# Changing a minibinder against an ABM domain-containing protein

The target is an ABM domain-containing protein.

Target sequence: MPSASRPAPPYYAAIFTSRRRKQVRGKSDGYDLMSAEMANLVSSQSGFLGSESARRPDGVGITVAFFKDEASILAWRNNPDHSVAQRLGREKFYDEYELTIAKVERSYGWKWEGVEAKAKI

Starting binder: DELRFDADRQKTRSALRELAFRFLERLSDNGETMSDAADAEFQNTLERLLADIRSSRRSARDIAEAFERDVERFEERYGPLQ

A model of the two together, with the target as the first chain:
């Protein structure tokens, strides 16, 4: 879920869509371990503003990662550890993927206040 | 010197992460030749290594030693890693 801590636009979204490669049943290809480590490393990347991810049972997944500027995206792309993950993504993890870079000009949201708001009466 | 020690510590953690990724690739390459139990156990071993690398609680030397012992135990039970 988007966070109130993200600054007002403009900023950038890196939108990664992919289709996971089928795994041998009962065996791991290491994707979960690599994904967790990349999430750890990107969380300390200068200019990283957060991300959201979801993956369908059929293997189609979307990650949206937000960055302050294009330089931060480039720095993450060129990170040596991320480069290993990118290579393994092509060789082992995905059947296909696409990366789209978008400039975010506007953002807004809504939150249902529910039980918390009623309790303050 | 503390600054030099800290720089050496960061280099060693980076080397350990690279090692973890090489083993992760080997696990992926050899998954069909390992039993499900061996596969799961080595994944747990790699997860512990990566978690230790993230933590500031242990030195890189202590992390490397723990990983070496984990690999030794794995190989005693399941045979040498390929």
């Amino acid at each position: 879920m988007p966070s109130a801590s993200r600054p007002a636009p403009p900023y950038y979204a890196a939108i990664f869509t992919s289709r996971r490669r089928k795994q041998v049943r009962g065996k791991s290809d290491g994707y979960d371990l690599m994904s967790a480590e990349m999430a750890n490393l990107v969380s300390s990347q200068s200019g990283f503003l957060g991300s959201e991810s979801a993956r369908r049972p059929d293997g189609v997944g979307i990650t949206v990662a937000f960055f302050k500027d294009e330089a931060s995206i480039l720095a993450w792309r060129n990170n040596p550890d991320h480069s290993v993950a990118q290579r393994l993504g092509r060789e082992k993890f995905y059947d296909e993927y696409e990366l789209t870079i978008a400039k975010v000009e506007r953002s807004y949201g809504w939150k249902w206040e529910g039980v918390e708001a009623k309790a303050k009466i | 010197d503390e600054l030099r020690f800290d720089a050496d510590r960061q280099k060693t953690r980076s080397a350990l992460r690279e090692l973890a990724f090489r083993f992760l690739e080997r696990l992926s390459d050899n998954g069909e030749t390992m039993s499900d139990a061996a596969d799961a156990e080595f994944q747990n071993t790699l997860e512990r290594l990566l978690a230790d690398i993230r933590s500031s609680r242990r030195s890189a030397r202590d992390i490397a030693e723990a990983f070496e012992r984990d690999v030794e135990r794995f190989e005693e039970r399941y045979g040498p890693l390929q």

All structures here are computed, and binding effects are judged from those models rather than measured.

## Phe21→Tyr and Leu24→Val

In the binder's second helix, Phe21 packs against target Met34, Glu37, Met38, Asp81 and Val84, and Leu24 against target Gly30, Leu33 and Met34. What impact do Phe21→Tyr and Leu24→Val have on binding strength?

Prediction: It falls sharply from the starting design. Tyr21 hydrogen-bonds to Asp81 but loses Glu37 and Met38, while Val24 touches only target Phe93. Disrupted packing probably outweighs the new bond.

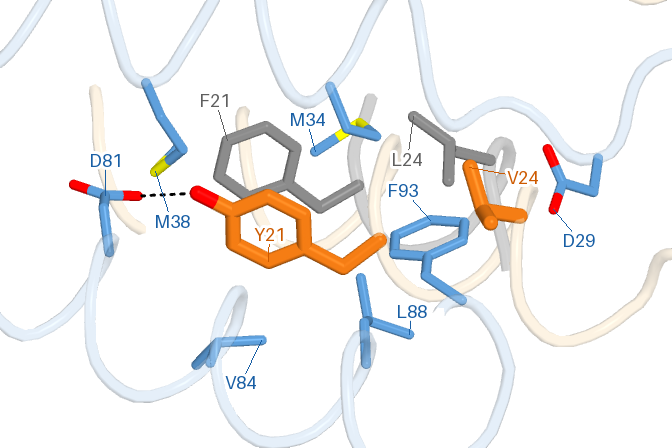
Phe21→Tyr and Leu24→Val near target Met34, Asp81 and Phe93, with old side chains gray, new ones orange and target residues blue. Throughout, dashed lines are the polar contacts of just the one model drawn; the text follows the consensus of the predictions, so the two can differ.

## Leu24→Tyr

How does binding shift, if at all, with Leu24→Tyr, which replaces the binder's leucine against target Gly30, Leu33 and Met34?

Prediction: It shifts far downward. The model cannot place this variant reliably; a large, polar-tipped ring may not fit the leucine's space.

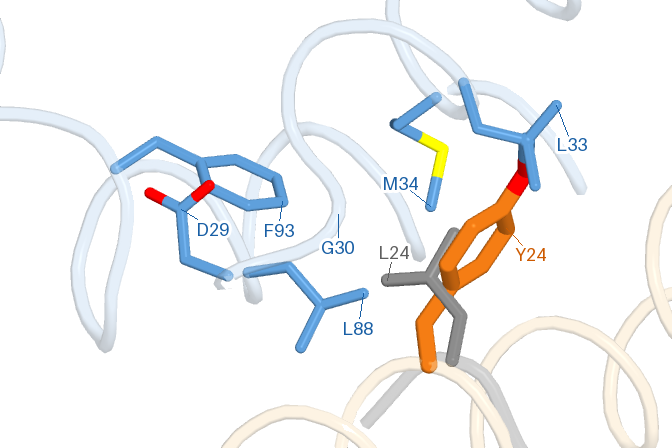
Leu24→Tyr near target Gly30, Leu33 and Met34.

## Ser28→Phe

Binder Ser28, in the second helix, touches target Asp29 and Lys92 and hydrogen-bonds to the Asp29 backbone. Does Ser28→Phe damage the interface?

Prediction: Yes, binding likely suffers badly. No dependable complex emerges. Phenylalanine cannot make serine's side-chain hydrogen bond and may crowd the target's loop.

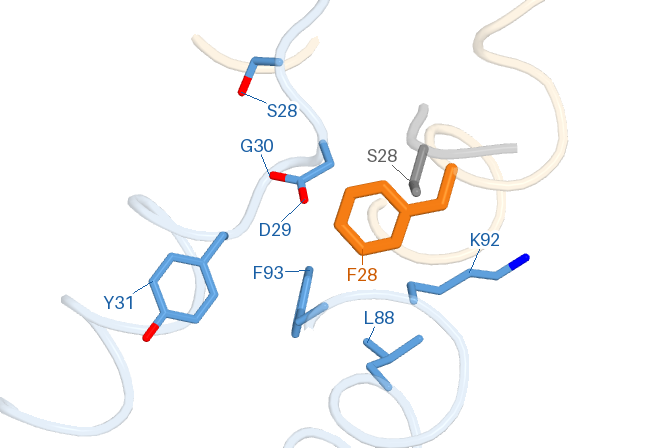
Ser28→Phe near target Asp29 and Lys92.

## Asp29→Glu and Arg54→Lys

Binder Asp29 forms a salt bridge with target Lys92. Arg54, in the third helix, forms one with target Glu37 and touches Asn40. Do Asp29→Glu and Arg54→Lys harm binding?

Prediction: They do, severely, leaving the binder's placement uncertain. Both charges are preserved, so side-chain reach or shape may matter, though neither change can be singled out.

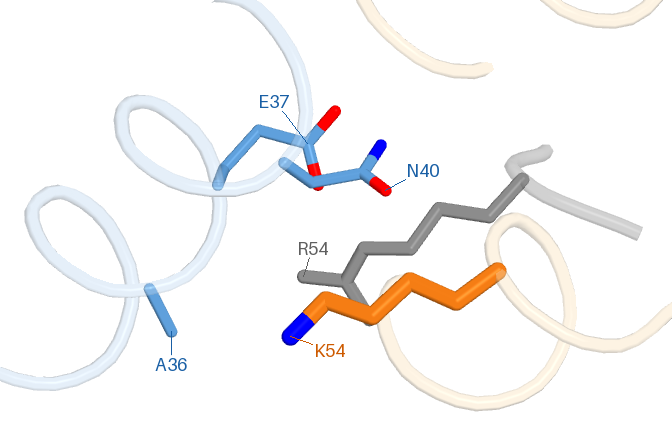
Arg54→Lys near target Glu37 and Asn40.

## Phe21→Met

What is the impact of Phe21→Met, replacing the binder's ring among target Met34, Glu37, Met38, Asp81 and Val84?

Prediction: Binding strength drops steeply. Met21 retains only Met34 and Glu37, and neighboring binder residues lose packing on target Gly30 and Lys92. A flexible chain apparently cannot span the target's helices as the ring does.

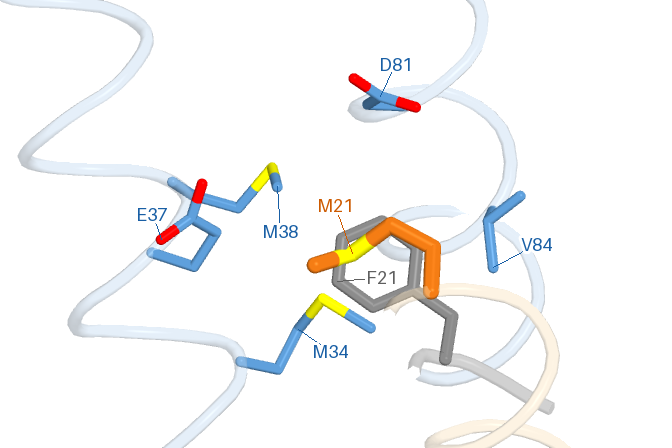
Phe21→Met near target Met34, Met38 and Val84.

## Glu18→Gln and Asp39→His

Binder Glu18, in the second helix, has no lasting target contact. Asp39, in the third, touches target Lys27 and hydrogen-bonds to the target's Ser28 backbone. Which way, if any, does binding move with Glu18→Gln and Asp39→His?

Prediction: It moves upward, and both changes carry forward into the best design so far. Gln18 hydrogen-bonds to target Asp81, which glutamate may have repelled. His39 keeps the old contacts and also packs on Ser28. The binder's Gly31 backbone gains a hydrogen bond to Lys27, although its Ser28 and Leu46 lose packing on target Lys92 and Leu33, respectively. Either change could drive the gain.

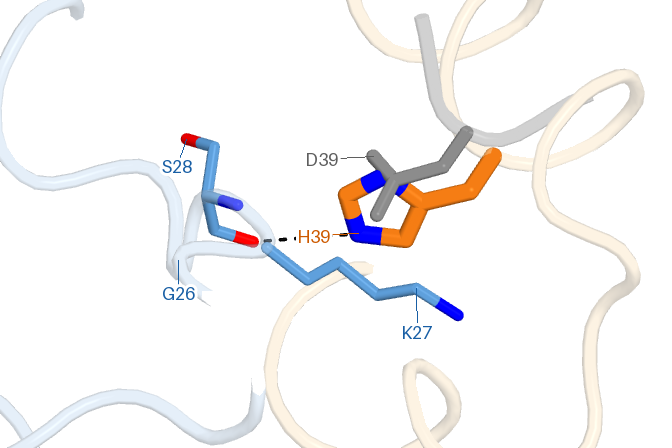
Asp39→His near target Lys27 and Ser28.

## Ser28→Tyr

In the best design so far, binder Ser28 rests against target Asp29. Is Ser28→Tyr damaging to the interface?

Prediction: Yes, binding likely weakens. Tyr28 keeps Asp29, packs on target Lys92 and hydrogen-bonds to its backbone, while binder Glu25 gains a salt bridge to Lys92. These contacts do not explain the decline, though both rings tried here fare worse than serine.

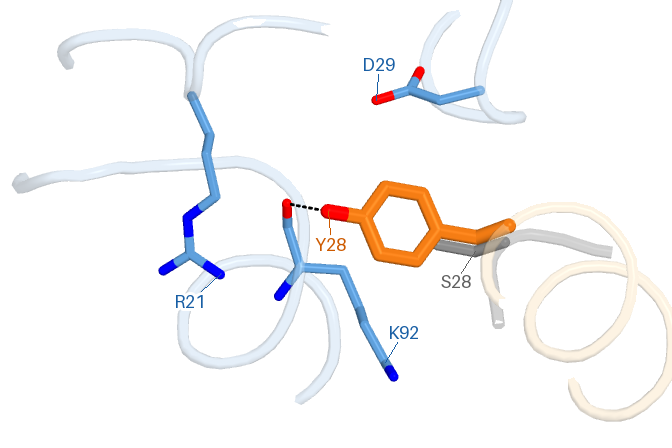
Ser28→Tyr near target Asp29 and Lys92.

## Leu24→Phe and Glu32→Leu

Binder Leu24 packs on target Gly30, Leu33 and Met34, while Glu32, at the end of the second helix, grazes target Val24. Do Leu24→Phe and Glu32→Leu hurt binding?

Prediction: They do, greatly. Leu32 packs on Val24, but Phe24 loses Gly30, and binder Arg17 and Glu25 lose packing on target Leu41 and Lys92, respectively. The ring may nudge the helix aside, though its effect is not isolated.

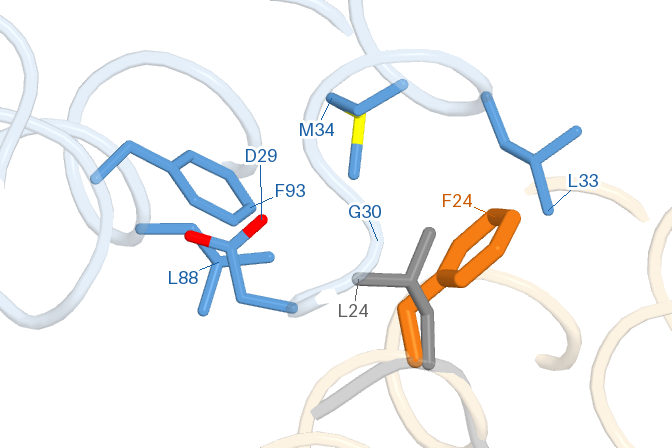
Leu24→Phe near target Gly30, Leu33 and Met34.

## Leu24→Thr

What does Leu24→Thr, at the binder's contact with target Gly30, Leu33 and Met34, do to binding strength?

Prediction: It decreases greatly. Thr24 reaches only Gly30. With both a smaller residue and a larger one faring poorly on their own, this site seems to need leucine's shape and nonpolar character.

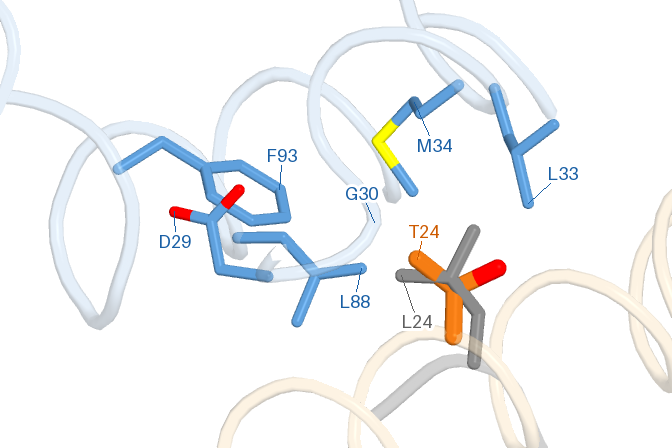
Leu24→Thr near target Gly30, Leu33 and Met34.

## Phe21→His and Leu24→Val

Binder Phe21 and Leu24 both touch target Met34 and cover neighbors including Met38 and Leu33. How does binding respond to Phe21→His with Leu24→Val?

Prediction: It shifts far downward, with no trustworthy binding arrangement. A polar ring and a shorter chain together probably leave this hydrophobic patch poorly covered.

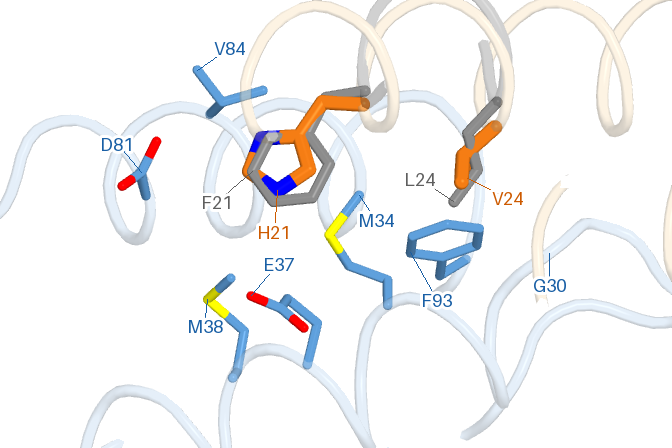
Phe21→His and Leu24→Val near target Met34, Met38 and Val84.

## Leu50→Ile

Binder Leu50, in the third helix, lies against target Glu37. Does Leu50→Ile impair the interface?

Prediction: Yes, binding likely suffers. Ile50 still touches Glu37, but binder Gln43 loses its packing on target Leu33. Branching closer to the backbone may subtly alter how the helix sits.

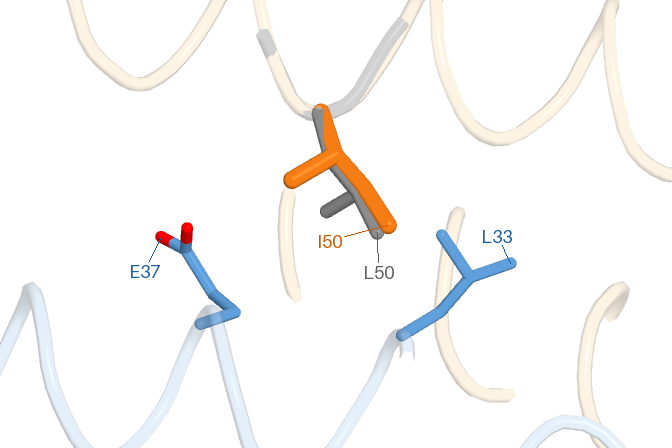
Leu50→Ile near target Leu33 and Glu37.

## Arg54→Val

Does binding suffer from Arg54→Val, given that the binder's arginine bridges to target Glu37 and touches Asn40?

Prediction: It does. Val54 keeps Asn40 but cannot form the salt bridge, the likely cause. Binder Arg17 and Gln43 also lose packing on target Leu41 and Leu33, respectively.

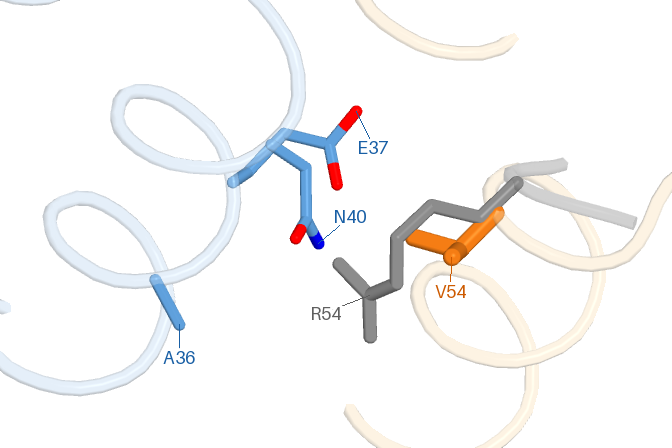
Arg54→Val near target Glu37 and Asn40.

## Leu24→Tyr and Leu50→His

Binder Leu24 meets target Gly30, Leu33 and Met34, and Leu50 meets target Glu37. What impact do Leu24→Tyr and Leu50→His have?

Prediction: Binding strength plunges, and the model finds no convincing complex. Tyr24 alone did the same in the starting design, so this says little about His50.

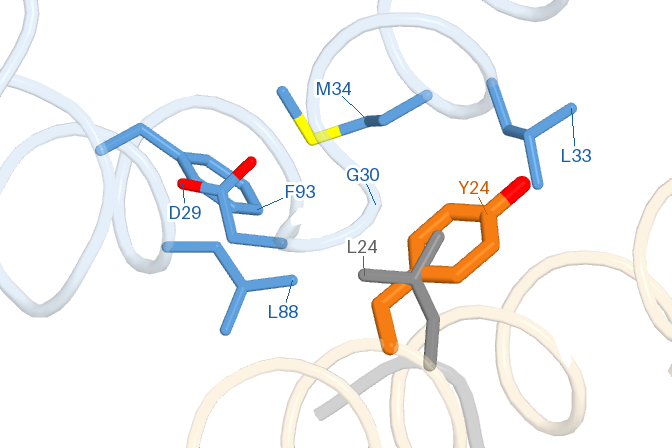
Leu24→Tyr near target Gly30, Leu33 and Met34.

## Glu47→Asp

Binder Glu47, in the third helix, packs on target Leu33. Does binding shift with Glu47→Asp?

Prediction: It hardly shifts, and Glu47 stays. Asp47 also touches Leu33, suggesting that this contact does not need the longer chain.

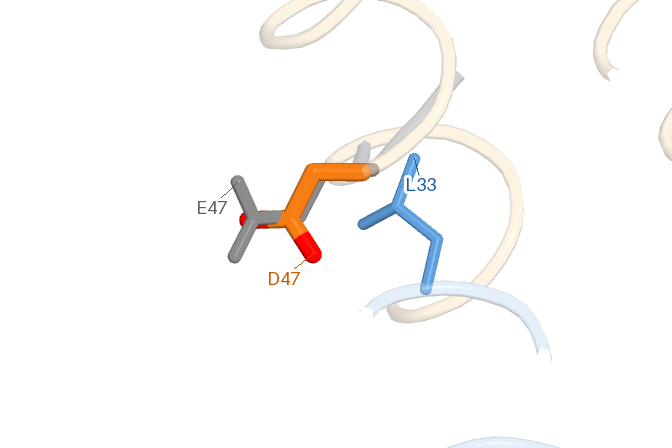
Glu47→Asp near target Leu33.

## Gln18→Pro and Leu24→Phe

Binder Gln18 hydrogen-bonds to target Asp81, and Leu24 sits against target Gly30, Leu33 and Met34. Do Gln18→Pro and Leu24→Phe damage the interface?

Prediction: Yes, binding likely suffers heavily, and the binder's position is unresolved. Proline cannot donate that hydrogen bond and tends to kink helices, while Phe24 may be too bulky. Either could be responsible.

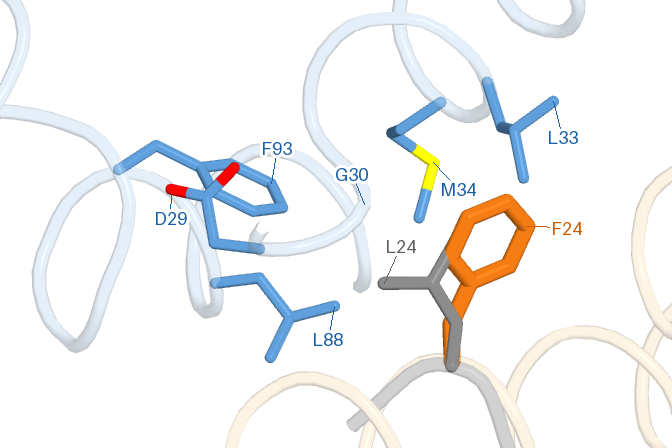
Leu24→Phe near target Gly30, Leu33 and Met34.

## Glu32→Asp

Binder Glu32 only brushes target Val24. Is Glu32→Asp harmful to binding?

Prediction: It isn't; binding is about the same, and Glu32 is kept. Asp32 brushes target Arg25 instead, and such marginal contacts probably contribute little.

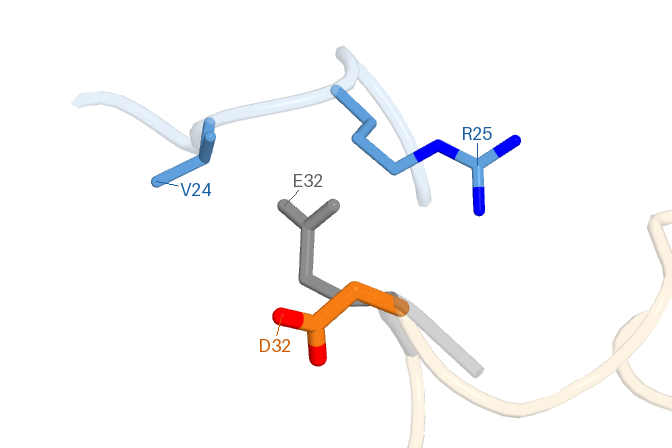
Glu32→Asp near target Val24 and Arg25.

## Gln18→Met and Leu50→Arg

Binder Gln18 hydrogen-bonds to target Asp81, and Leu50 packs on target Glu37. How do Gln18→Met and Leu50→Arg affect binding strength?

Prediction: It falls sharply, with no reliable placement of the binder. Methionine gives up the hydrogen bond, and arginine may crowd the binder arginines already paired with Glu37, but the two effects cannot be separated.

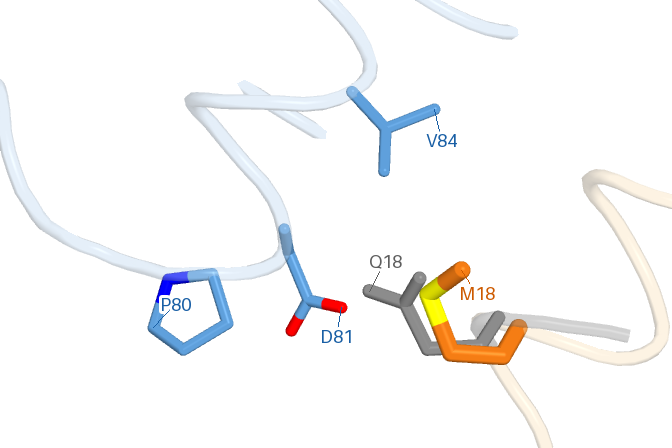
Gln18→Met near target Pro80, Asp81 and Val84, with the variant laid onto the earlier design's pose.

## Gly31→Arg

Binder Gly31, late in the second helix, hydrogen-bonds through its backbone to target Lys27. How does binding shift, if at all, with Gly31→Arg?

Prediction: It shifts upward, and Arg31 joins the best design so far. The backbone bond survives and the new side chain packs on target Lys27 and Asp29, although binder Gln43 loses packing on target Leu33. Covering more of the loop, with a positive charge near Asp29, plausibly helps.

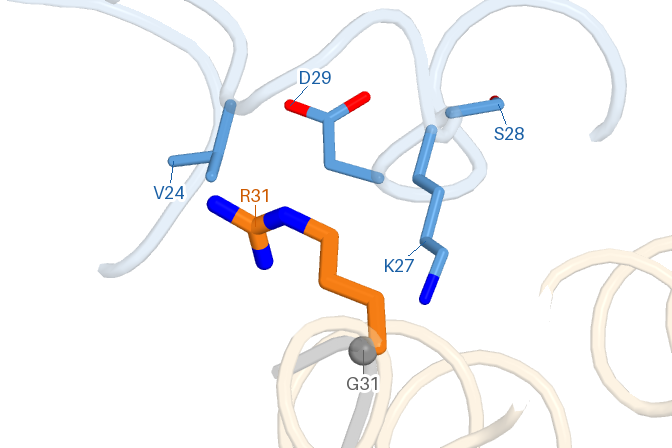
Gly31→Arg near target Val24, Lys27 and Asp29.

## Gln43→His

Binder Gln43, in the third helix, now makes only faint contact with target Ser28 and Leu33. Does Gln43→His damage the interface?

Prediction: No, it likely benefits binding, and the change is kept. His43 hydrogen-bonds to target Asp32 and packs on Leu33. Its ring seems suited to both, offering a polar edge and a flat face.

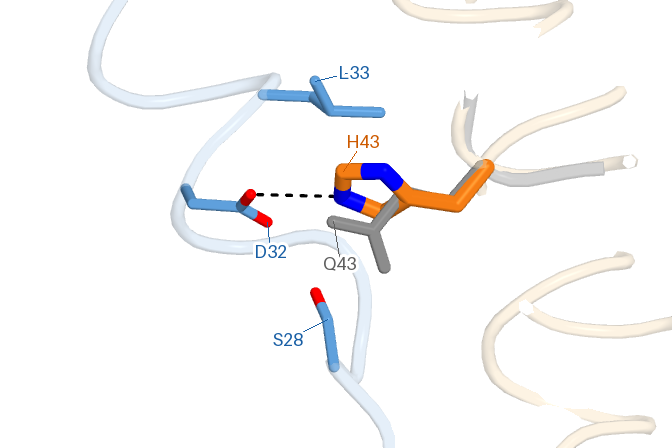
Gln43→His near target Ser28, Asp32 and Leu33.

## What this target wants from a binder

The best design overall carries Glu18→Gln, Gly31→Arg, Asp39→His and Gln43→His. It has a confidently modelled interface and is predicted to bind far better than the starting design.

Final binder: DELRFDADRQKTRSALRQLAFRFLERLSDNRETMSDAAHAEFHNTLERLLADIRSSRRSARDIAEAFERDVERFEERYGPLQ

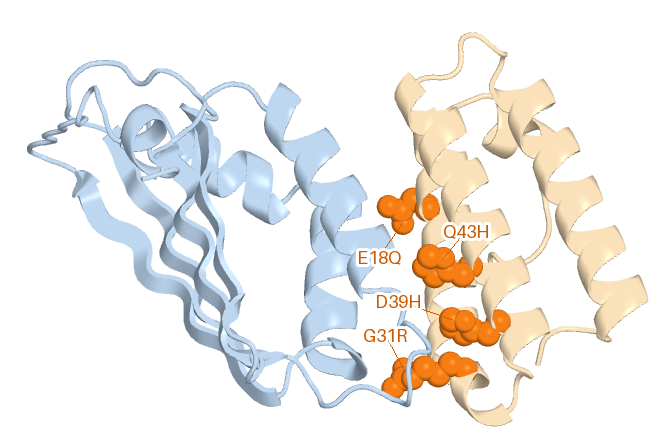
The final complex, with the target pale blue, the binder pale orange and side chains that differ from the start as orange spheres.

The predictions favor a closely fitted hydrophobic center: binder Phe21 across target Met34, Met38 and Val84, and Leu24 against target Gly30, Leu33 and Met34. Around it they favor complementary charges, with binder Arg54 paired to target Glu37. Other salt bridges persist but are not tested individually: binder Arg17 to target Glu37 and Asp81, Glu25 to Arg87, Asp29 to Lys92, and Asp36 to Lys27.

The predicted gains come around that center, from polar side chains that pack or hydrogen-bond: Arg31 along the target's loop, His43 at target Asp32 and Leu33, and, tested only together, Gln18 at target Asp81 and His39 at target Lys27 and Ser28. Binder positions 32 and 47 tolerate either acidic residue.

The predictions argue against replacing binder Phe21 or Leu24, putting an aromatic ring at position 28, exchanging Leu50 even for isoleucine, or giving up the Arg54 salt bridge.